An arginine on a helix of the target, the small ribosomal subunit protein bS20 from Thermotogae, faced a cluster of acidic side chains on an 85-residue minibinder.

Target sequence: MPNNASAKKRVRQTAKKTMMNKAVRTKFRNASKKLYKAIEEGEDPKLVSSMLSEVYSTLDKAAKSGTIHKNTASRKKARLTSKVKTYVETRG

Starting binder: NEALQDTIEAIMEAIMDNILLENLTRVRIQRAKREHGPDSPATLRLIRRIEREFRRRHAAFKRLMRRLKRRKARGEAEEAAEASQ

Predicted starting complex, target first:
């Protein structure tokens, strides 16, 4: 059985990891929200494409931290890239 | 609340997908009208297929909106219960 010191350490580490994972998800959600709003408002395709780079970065960080599986990050990137491509090709 | 945030993200993605589909289908319909005529069987078949897809998306979107309402209501009830303790 773990002693009280080991249990206290695990609780602190779990809480810190939980807060870190939430922050990583929030960064992805905020970057995605900006991209979605830019598409909704009909923003310049170059701006929308540059916003994709930020979302990629947040997904890479989420995969590196273990917040999401690497395969999930890759799938989300592929889907976003396809959507931005459609936007660029049909805008205008 | 992570479940609520996941639902909000799904709704935003569905809105974006609908905007993109509208753009794409506008281009496809305009092309079909040019190539085959506005009343041709080919153009009318394309339009009917597009209408079916939008009906499916509308039904799915309504399900997401109901899920959002349930998750917002649960979150508010949980916050009220905690504030009362």
């Amino acid at each position: 059985m773990p002693n009280n010191a080991s249990a206290k350490k695990r609780v602190r580490q779990t809480a810190k990891k939980t807060m870190m994972n939430k922050a990583v998800r929030t960064k992805f959600r905020n970057a995605s929200k900006k991209l979605y709003k830019a598409i909704e408002e009909g923003e310049d395709p170059k701006l929308v494409s540059s916003m994709l780079s930020e979302v990629y970065s947040t997904l890479d960080k989420a995969a590196k931290s273990g917040t999401i599986h690497k395969n999930t990050a890759s799938r989300k990137k592929a889907r976003l890239t396809s959507k931005v491509k459609t936007y660029v090709e049909t805008r205008g | 609340n992570e479940a609520l945030q996941d639902t909000i993200e799904a709704i935003m993605e569905a809105i974006m997908d609908n905007i993109l589909l509208e753009n794409l289908t506008r281009v496809r319909i305009q092309r079909a009208k040019r190539e085959h005529g506005p009343d041709s069987p080919a153009t009318l078949r394309l339009i009917r297929r597009i209408e079916r897809e939008f009906r499916r998306r509308h039904a799915a979107f309504k399900r997401l909106m109901r899920r959002l309402k349930r998750r917002k209501a649960r979150g508010e009830a949980e916050e009220a219960a905690e504030a009362s303790q």

That arginine, Arg29, formed salt bridges with Glu2, Asp6 and Glu9 of the binder's first helix. The same helix continued across the target's Tyr36 and Ile39, paired with its Arg79 and Lys83, and reached its Tyr87 and Thr90. All structures and outcomes here were computed, and none was measured experimentally. Each design carried substitutions in the best binder so far, called the template.

## Design 1: positions 9, 13, 23 and 26

After changing glutamate 9 to asparagine, glutamate 13 to tyrosine, asparagine 23 to leucine and arginine 26 to tyrosine, predicted affinity was far lower. In the template, Glu9 had paired with target Arg29, and Glu13 with target Arg79 and Lys83, while the other two made little contact. The variant had no reliable placement. The lost charges were a plausible cause, although no substitution could be singled out.

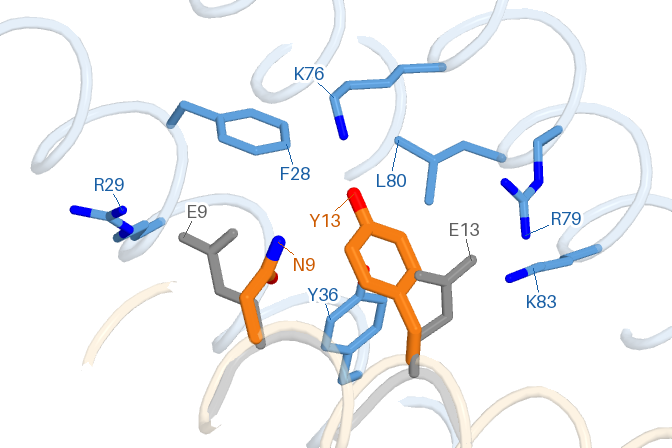
Glutamate 13 to tyrosine and glutamate 9 to asparagine on the template's pose, with old side chains gray, new ones orange, and target residues including Arg29, Arg79 and Lys83 blue. Here and below, any dashes link polar atoms that lie close in one sampled model; only those that persist from model to model count as bonds in the text.

## Design 2: position 20

Changing leucine 20 to tyrosine rendered the binder far less sticky in the prediction. Leucine had rested against target Lys83 and Tyr87, and no dependable complex emerged with tyrosine. Its long, rigid ring may have been too large for the space.

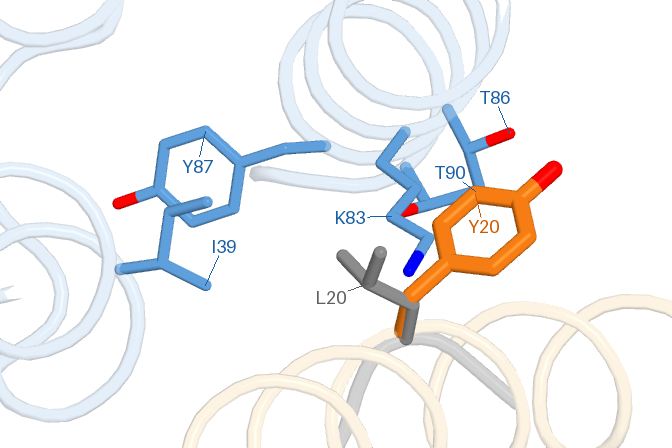
Leucine 20 to tyrosine, overlaid on the template's pose near target Ile39, Lys83 and Tyr87.

## Design 3: positions 6, 13, 16 and 17

With aspartate 6 to asparagine, glutamate 13 to lysine, methionine 16 to leucine and aspartate 17 to serine, computed binding strength fell far below the template's. The acids had paired with the target's Arg29, Arg79 and Lys83, and the methionine had touched its Tyr36, Ile39 and Lys83. The new arrangement was uncertain, but removing acids and adding a lysine opposite a basic surface probably traded attraction for repulsion.

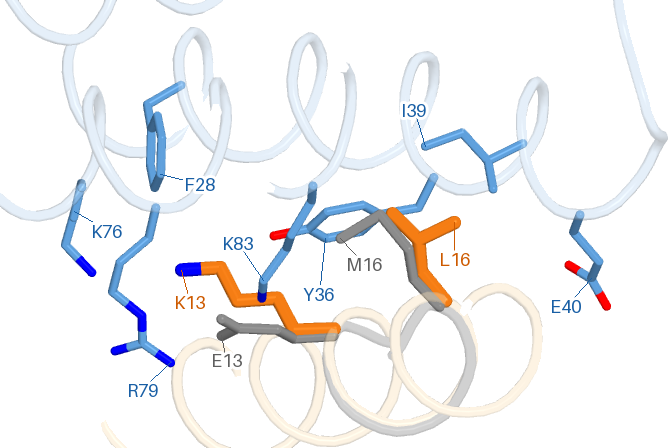
Methionine 16 to leucine and glutamate 13 to lysine, overlaid near target Tyr36, Arg79 and Lys83.

## Design 4: position 13

Given glutamate 13 to proline, the binder was expected to bind far worse. Proline could not replace the salt bridges to target Arg79 and Lys83, and no clear binding mode remained. Lacking a backbone amide hydrogen, it may also have disrupted the binder's helix.

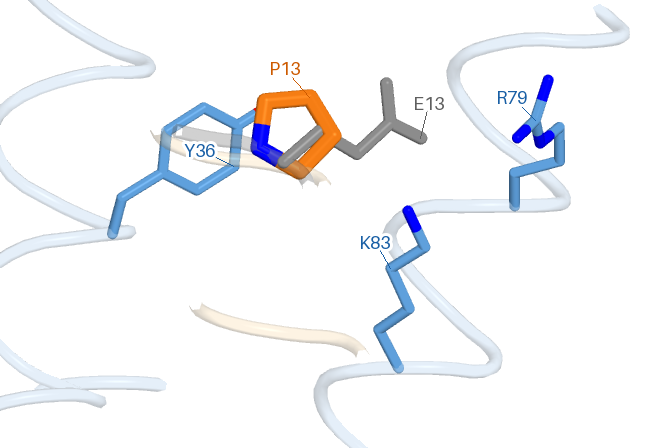
Glutamate 13 to proline, overlaid near target Tyr36, Arg79 and Lys83.

## Design 5: position 5

After changing glutamine 5 to tyrosine, predicted affinity was about the same. Both side chains lay against target Arg29, so the ring seemed an adequate stand-in. Nearby, binder Glu9 exchanged its salt bridge with that arginine for contact with target Phe28. The template was kept.

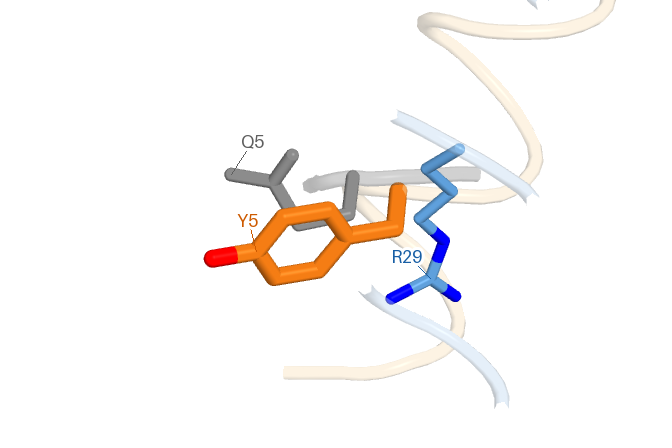
Glutamine 5 to tyrosine beside target Arg29.

## Design 6: position 5

Changing glutamine 5 to valine made the modelled binder less sticky, and its position on the target became uncertain. Glutamine and tyrosine had both reached target Arg29. Valine may have been too short to do likewise, and its branching next to the backbone is less favorable in a helix.

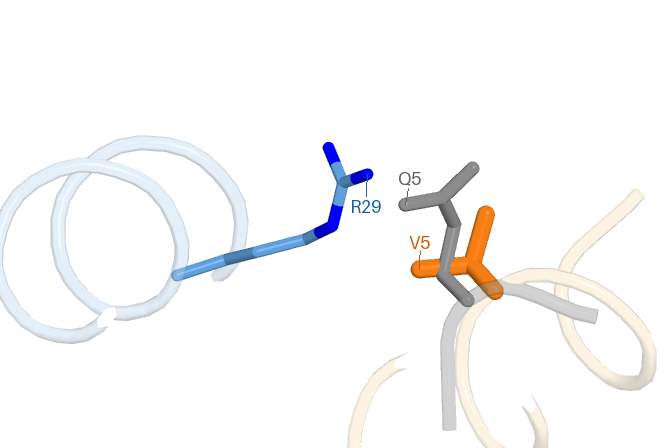
Glutamine 5 to valine beside target Arg29.

## Design 7: position 13

Computed binding strength for the glutamate 13 to tyrosine variant was lower than for the template. A neutral ring replaced the partner of target Arg79 and Lys83, leaving no trustworthy pose. Tyrosine fits a helix better than proline does, so this result suggested that the negative charge itself mattered.

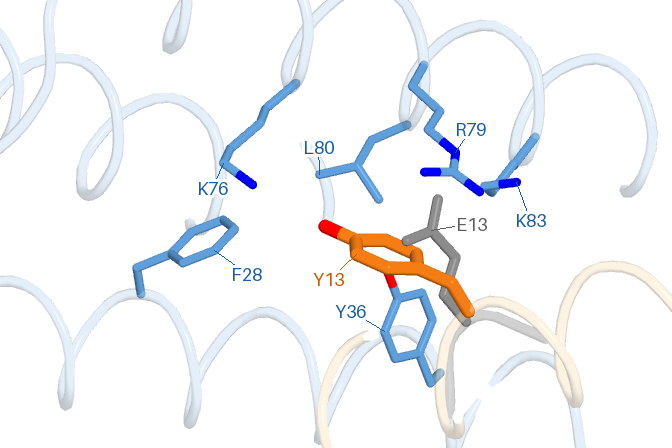
Glutamate 13 to tyrosine among target Phe28, Tyr36, Arg79 and Lys83.

## Design 8: positions 2, 12, 16 and 20

Given glutamate 2 to glutamine, methionine 12 to tyrosine, methionine 16 to tryptophan and leucine 20 to valine, the binder was predicted to bind far worse. The glutamate had paired with target Arg29, the methionines had flanked target Tyr36, and the leucine had met target Lys83 and Tyr87. With no settled complex to inspect, lost charge, crowding by the rings and valine's shorter reach all remained possible causes.

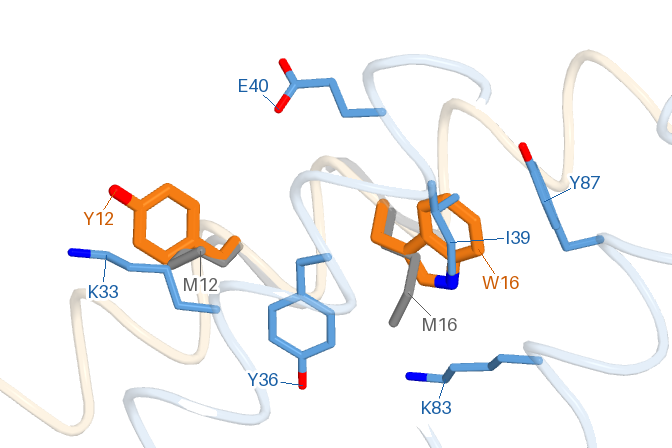
Methionine 16 to tryptophan and methionine 12 to tyrosine, overlaid near target Lys33, Tyr36 and Ile39.

## Design 9: position 20

After changing leucine 20 to isoleucine, predicted affinity was higher. Isoleucine kept the contacts with target Lys83 and Tyr87 and also reached target Ile39 and Thr86. Binder Ile15, Asp17 and Leu24 gained packing against target Glu40, Lys83 and Thr86, respectively, while binder Met16 lost touch with Lys83. Because leucine and isoleucine are isomers, the benefit probably came from a better-matched shape. This design became the template.

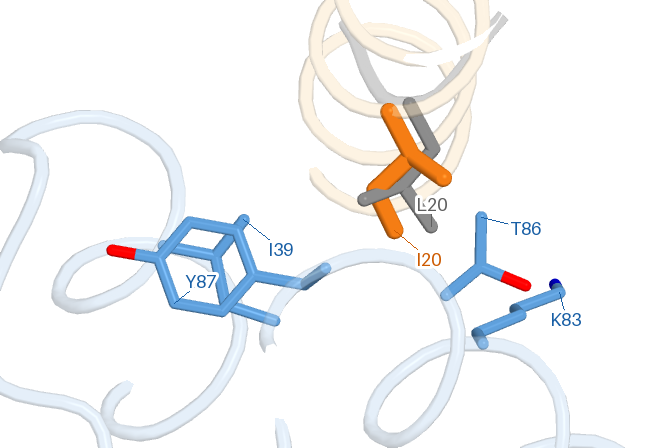
Leucine 20 to isoleucine among target Ile39, Lys83, Thr86 and Tyr87.

## Design 10: position 6

Changing aspartate 6 to glutamine left the binder far less sticky in the prediction. Aspartate had formed a salt bridge with target Arg29, and the variant could not be placed reliably. Glutamine can hydrogen-bond to arginine, but that apparently did not make up for the charge.

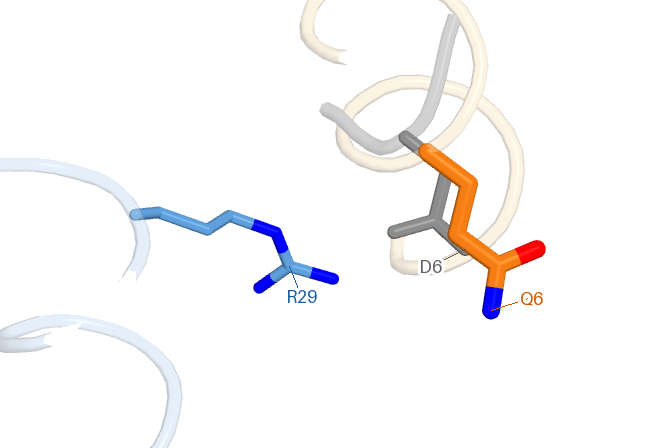
Aspartate 6 to glutamine, overlaid near target Arg29.

## Design 11: position 2

Modelled binding strength for the glutamate 2 to glutamine variant was far below the template's. Glutamate had bridged target Arg25 and Arg29, and no convincing complex formed without it. Since glutamine has nearly the same size and shape, the comparison pointed to charge as the important property.

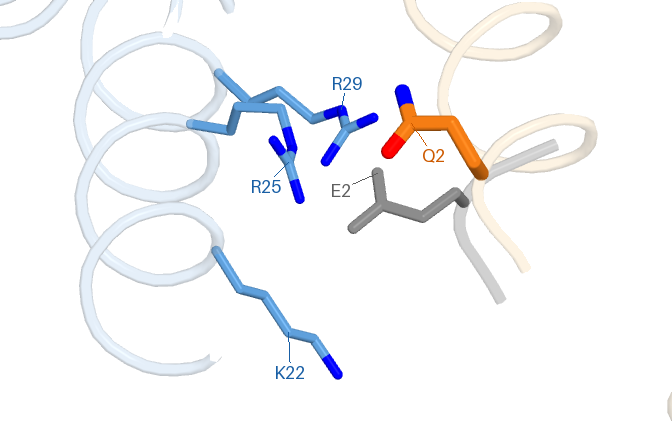
Glutamate 2 to glutamine, overlaid near target Lys22, Arg25 and Arg29.

## Design 12: position 19

Given isoleucine 19 to leucine, the binder was expected to bind far worse. Isoleucine had leaned on target Glu40, whereas the variant's placement was unresolved. That contact did not explain so large an effect from so conservative a substitution.

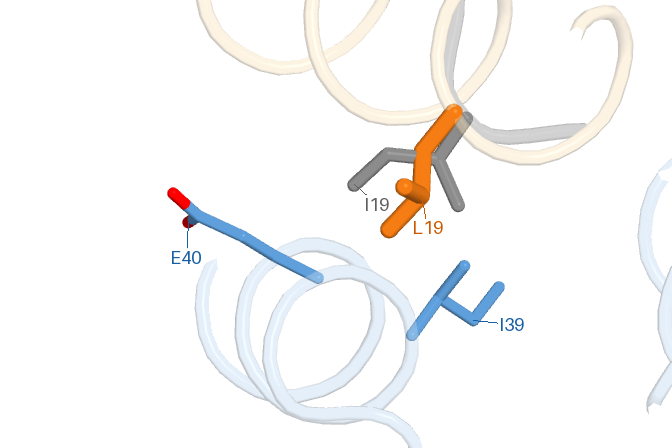
Isoleucine 19 to leucine, overlaid near target Ile39 and Glu40.

## Design 13: position 16

After changing methionine 16 to alanine, predicted affinity was far higher. Alanine's lone methyl group still touched target Tyr36 and Ile39, as methionine had, and binder Ile19 now reached Ile39 too. The long, flexible methionine may have been more than this spot needed, with alanine letting the helices fit together more easily. Alanine also strongly favors helix formation. The substitution joined Ile20 in the template.

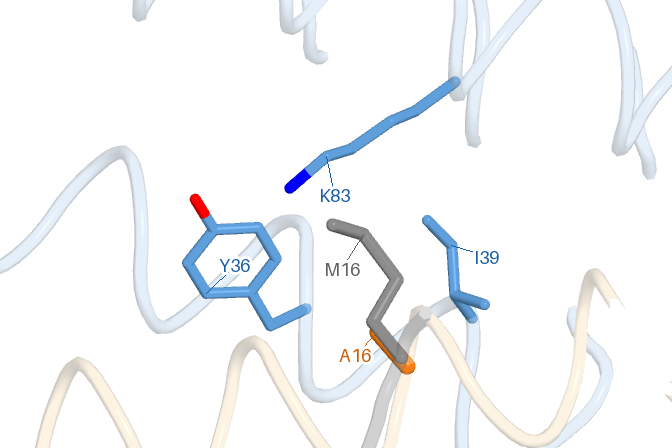
Methionine 16 to alanine beside target Tyr36, Ile39 and Lys83.

## Design 14: positions 12, 15, 19 and 46

Together, methionine 12 to phenylalanine, isoleucine 15 to arginine, isoleucine 19 to lysine and leucine 46 to alanine rendered the modelled binder stickier. Phenylalanine retained contact with the target's Lys33 and Tyr36 and added its Lys37. Arginine lay against target Glu40, as its predecessor had, and lysine shifted position 19 from target Ile39 to Glu40. Position 46, on the binder's second helix, made no lasting target contact before or after. Binder Glu2 and Glu13 gained packing against target Arg25 and Lys83, respectively.

The broader ring and the positive charges near an acid could each have helped, although no salt bridge to Glu40 appeared and no substitution was tested alone. All four were carried forward.

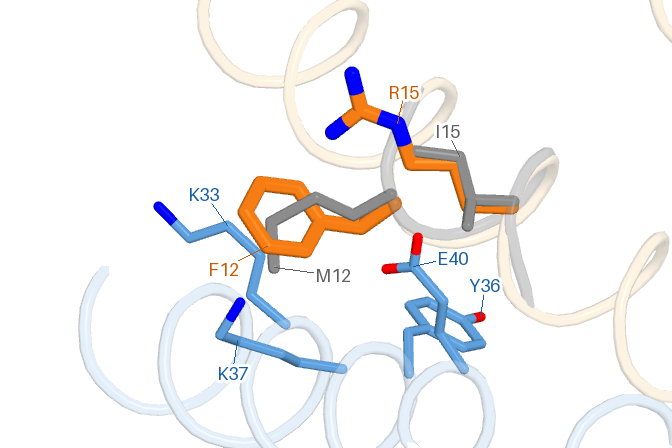
Methionine 12 to phenylalanine and isoleucine 15 to arginine beside target Lys33, Tyr36, Lys37 and Glu40.

## Design 15: position 16

Computed binding strength for the alanine 16 to valine variant was lower than for the template. Valine still met target Tyr36 and Ile39, but binder Lys19 and Ile20 lost their respective contacts with target Glu40 and Ile39. A backbone hydrogen bond between binder Glu2 and target Arg29 also disappeared. The added bulk may have nudged the helix out of position.

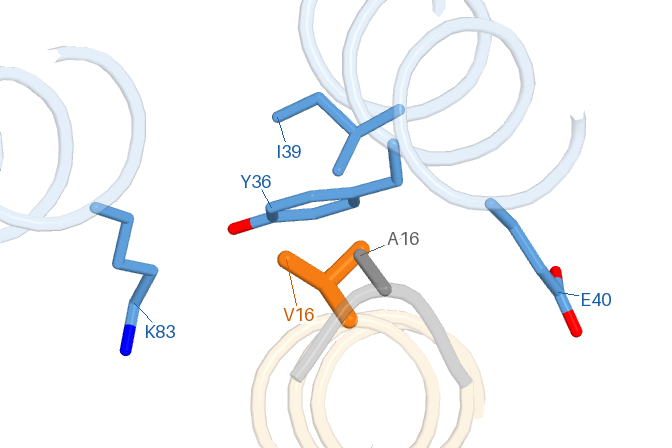
Alanine 16 to valine beside target Tyr36, Ile39 and Glu40.

## Design 16: positions 5, 12, 16 and 27

Given glutamine 5 to aspartate, phenylalanine 12 to glycine, alanine 16 to valine and valine 27 to asparagine, the binder was predicted to bind far worse. The new aspartate paired with target Arg29, but binder Glu2 and Asp6 lost their bridges to it. Glycine only grazed target Tyr36, giving up the ring's broad contact. These losses apparently outweighed new contacts, including valine's with target Lys83 and asparagine's hydrogen bond to the backbone of target Thr90. Only the valine had been tested alone, with a smaller penalty.

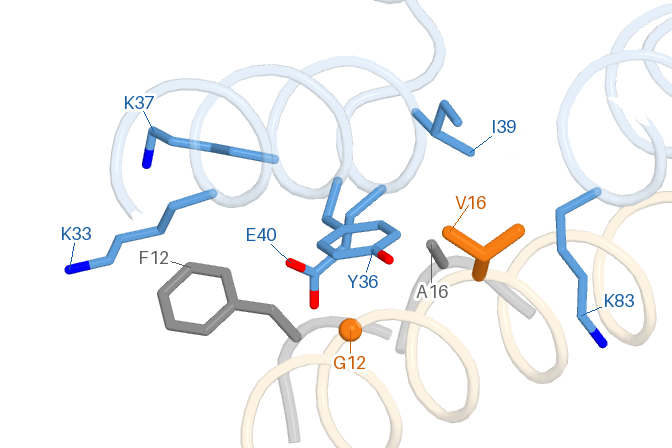
Alanine 16 to valine and phenylalanine 12 to glycine beside target Lys33, Tyr36 and Ile39.

## Design 17: positions 13, 15, 20 and 27

After changing glutamate 13 to tyrosine, arginine 15 to asparagine, isoleucine 20 to aspartate and valine 27 to serine, predicted affinity was far lower. No credible pose emerged. Tyrosine had already fared poorly opposite target Arg79 and Lys83, and aspartate put a charge where isoleucine had nestled against target Ile39 and Tyr87. The other substitutions may have weakened packing at target Glu40 and Thr90, but the effects could not be separated.

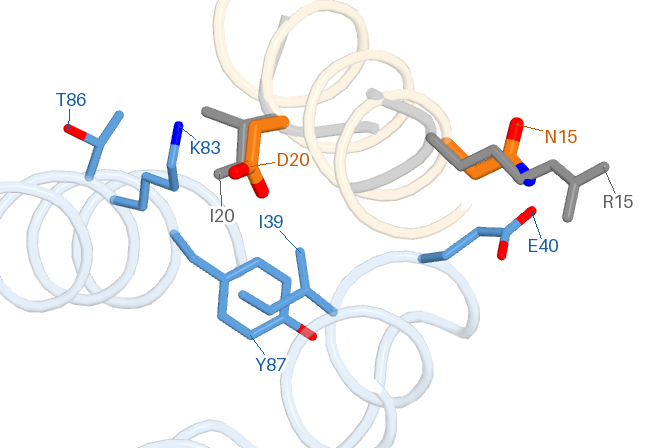
Isoleucine 20 to aspartate and arginine 15 to asparagine, overlaid near target Ile39, Glu40 and Tyr87.

## Design 18: position 24

Changing leucine 24 to phenylalanine left the binder about as sticky in the prediction. Either side chain rested on target Thr90, suggesting that this edge of the site had room for a ring but offered it nothing extra. Leucine was retained.

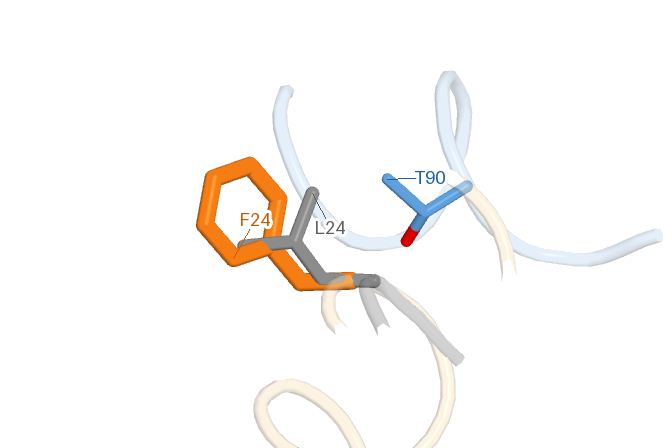
Leucine 24 to phenylalanine beside target Thr90.

## What the predictions favored

Design 14 was the best overall, with predicted binding far above that of the start. It carried Phe12, Arg15, Ala16, Lys19, Ile20 and Ala46.

Final binder: NEALQDTIEAIFEARADNKILENLTRVRIQRAKREHGPDSPATLRAIRRIEREFRRRHAAFKRLMRRLKRRKARGEAEEAAEASQ

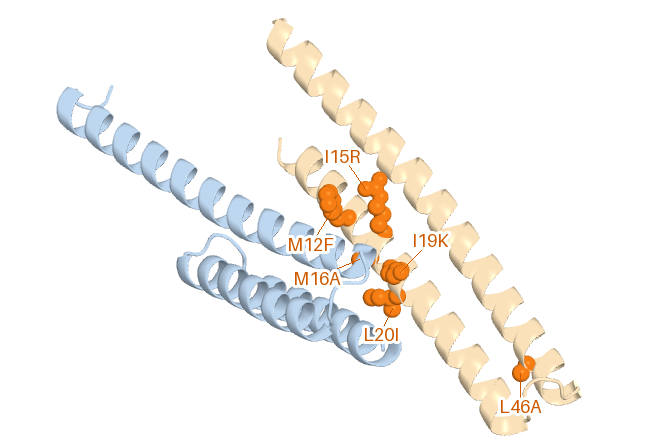
The final complex, with the target pale blue, the binder pale orange and side chains that differ from the start as orange spheres.

The predictions favored a helix that presented acids to the target's basic patches: binder Glu2 and Asp6 toward the patch of Arg25 and Arg29, and binder Glu13 toward Arg79 and Lys83. Neutral replacements were costly at each of these positions. Binder Asp17 also paired with Lys83, but was never varied alone.

In the middle of the site, shape appeared to matter most. The preferred binder had a small alanine at position 16 against target Tyr36 and Ile39, and an isoleucine at position 20 among target Ile39, Lys83, Thr86 and Tyr87. Phenylalanine at 12 and basic side chains at 15 and 19, facing target Glu40, were favored as part of a group. Binder positions 5 and 24 tolerated aromatic rings without gain.

Besides losing the acids, the substitutions to avoid in the binder, by these predictions, were proline at 13, valine at 5, added bulk at 16, leucine at 19 and tyrosine at 20.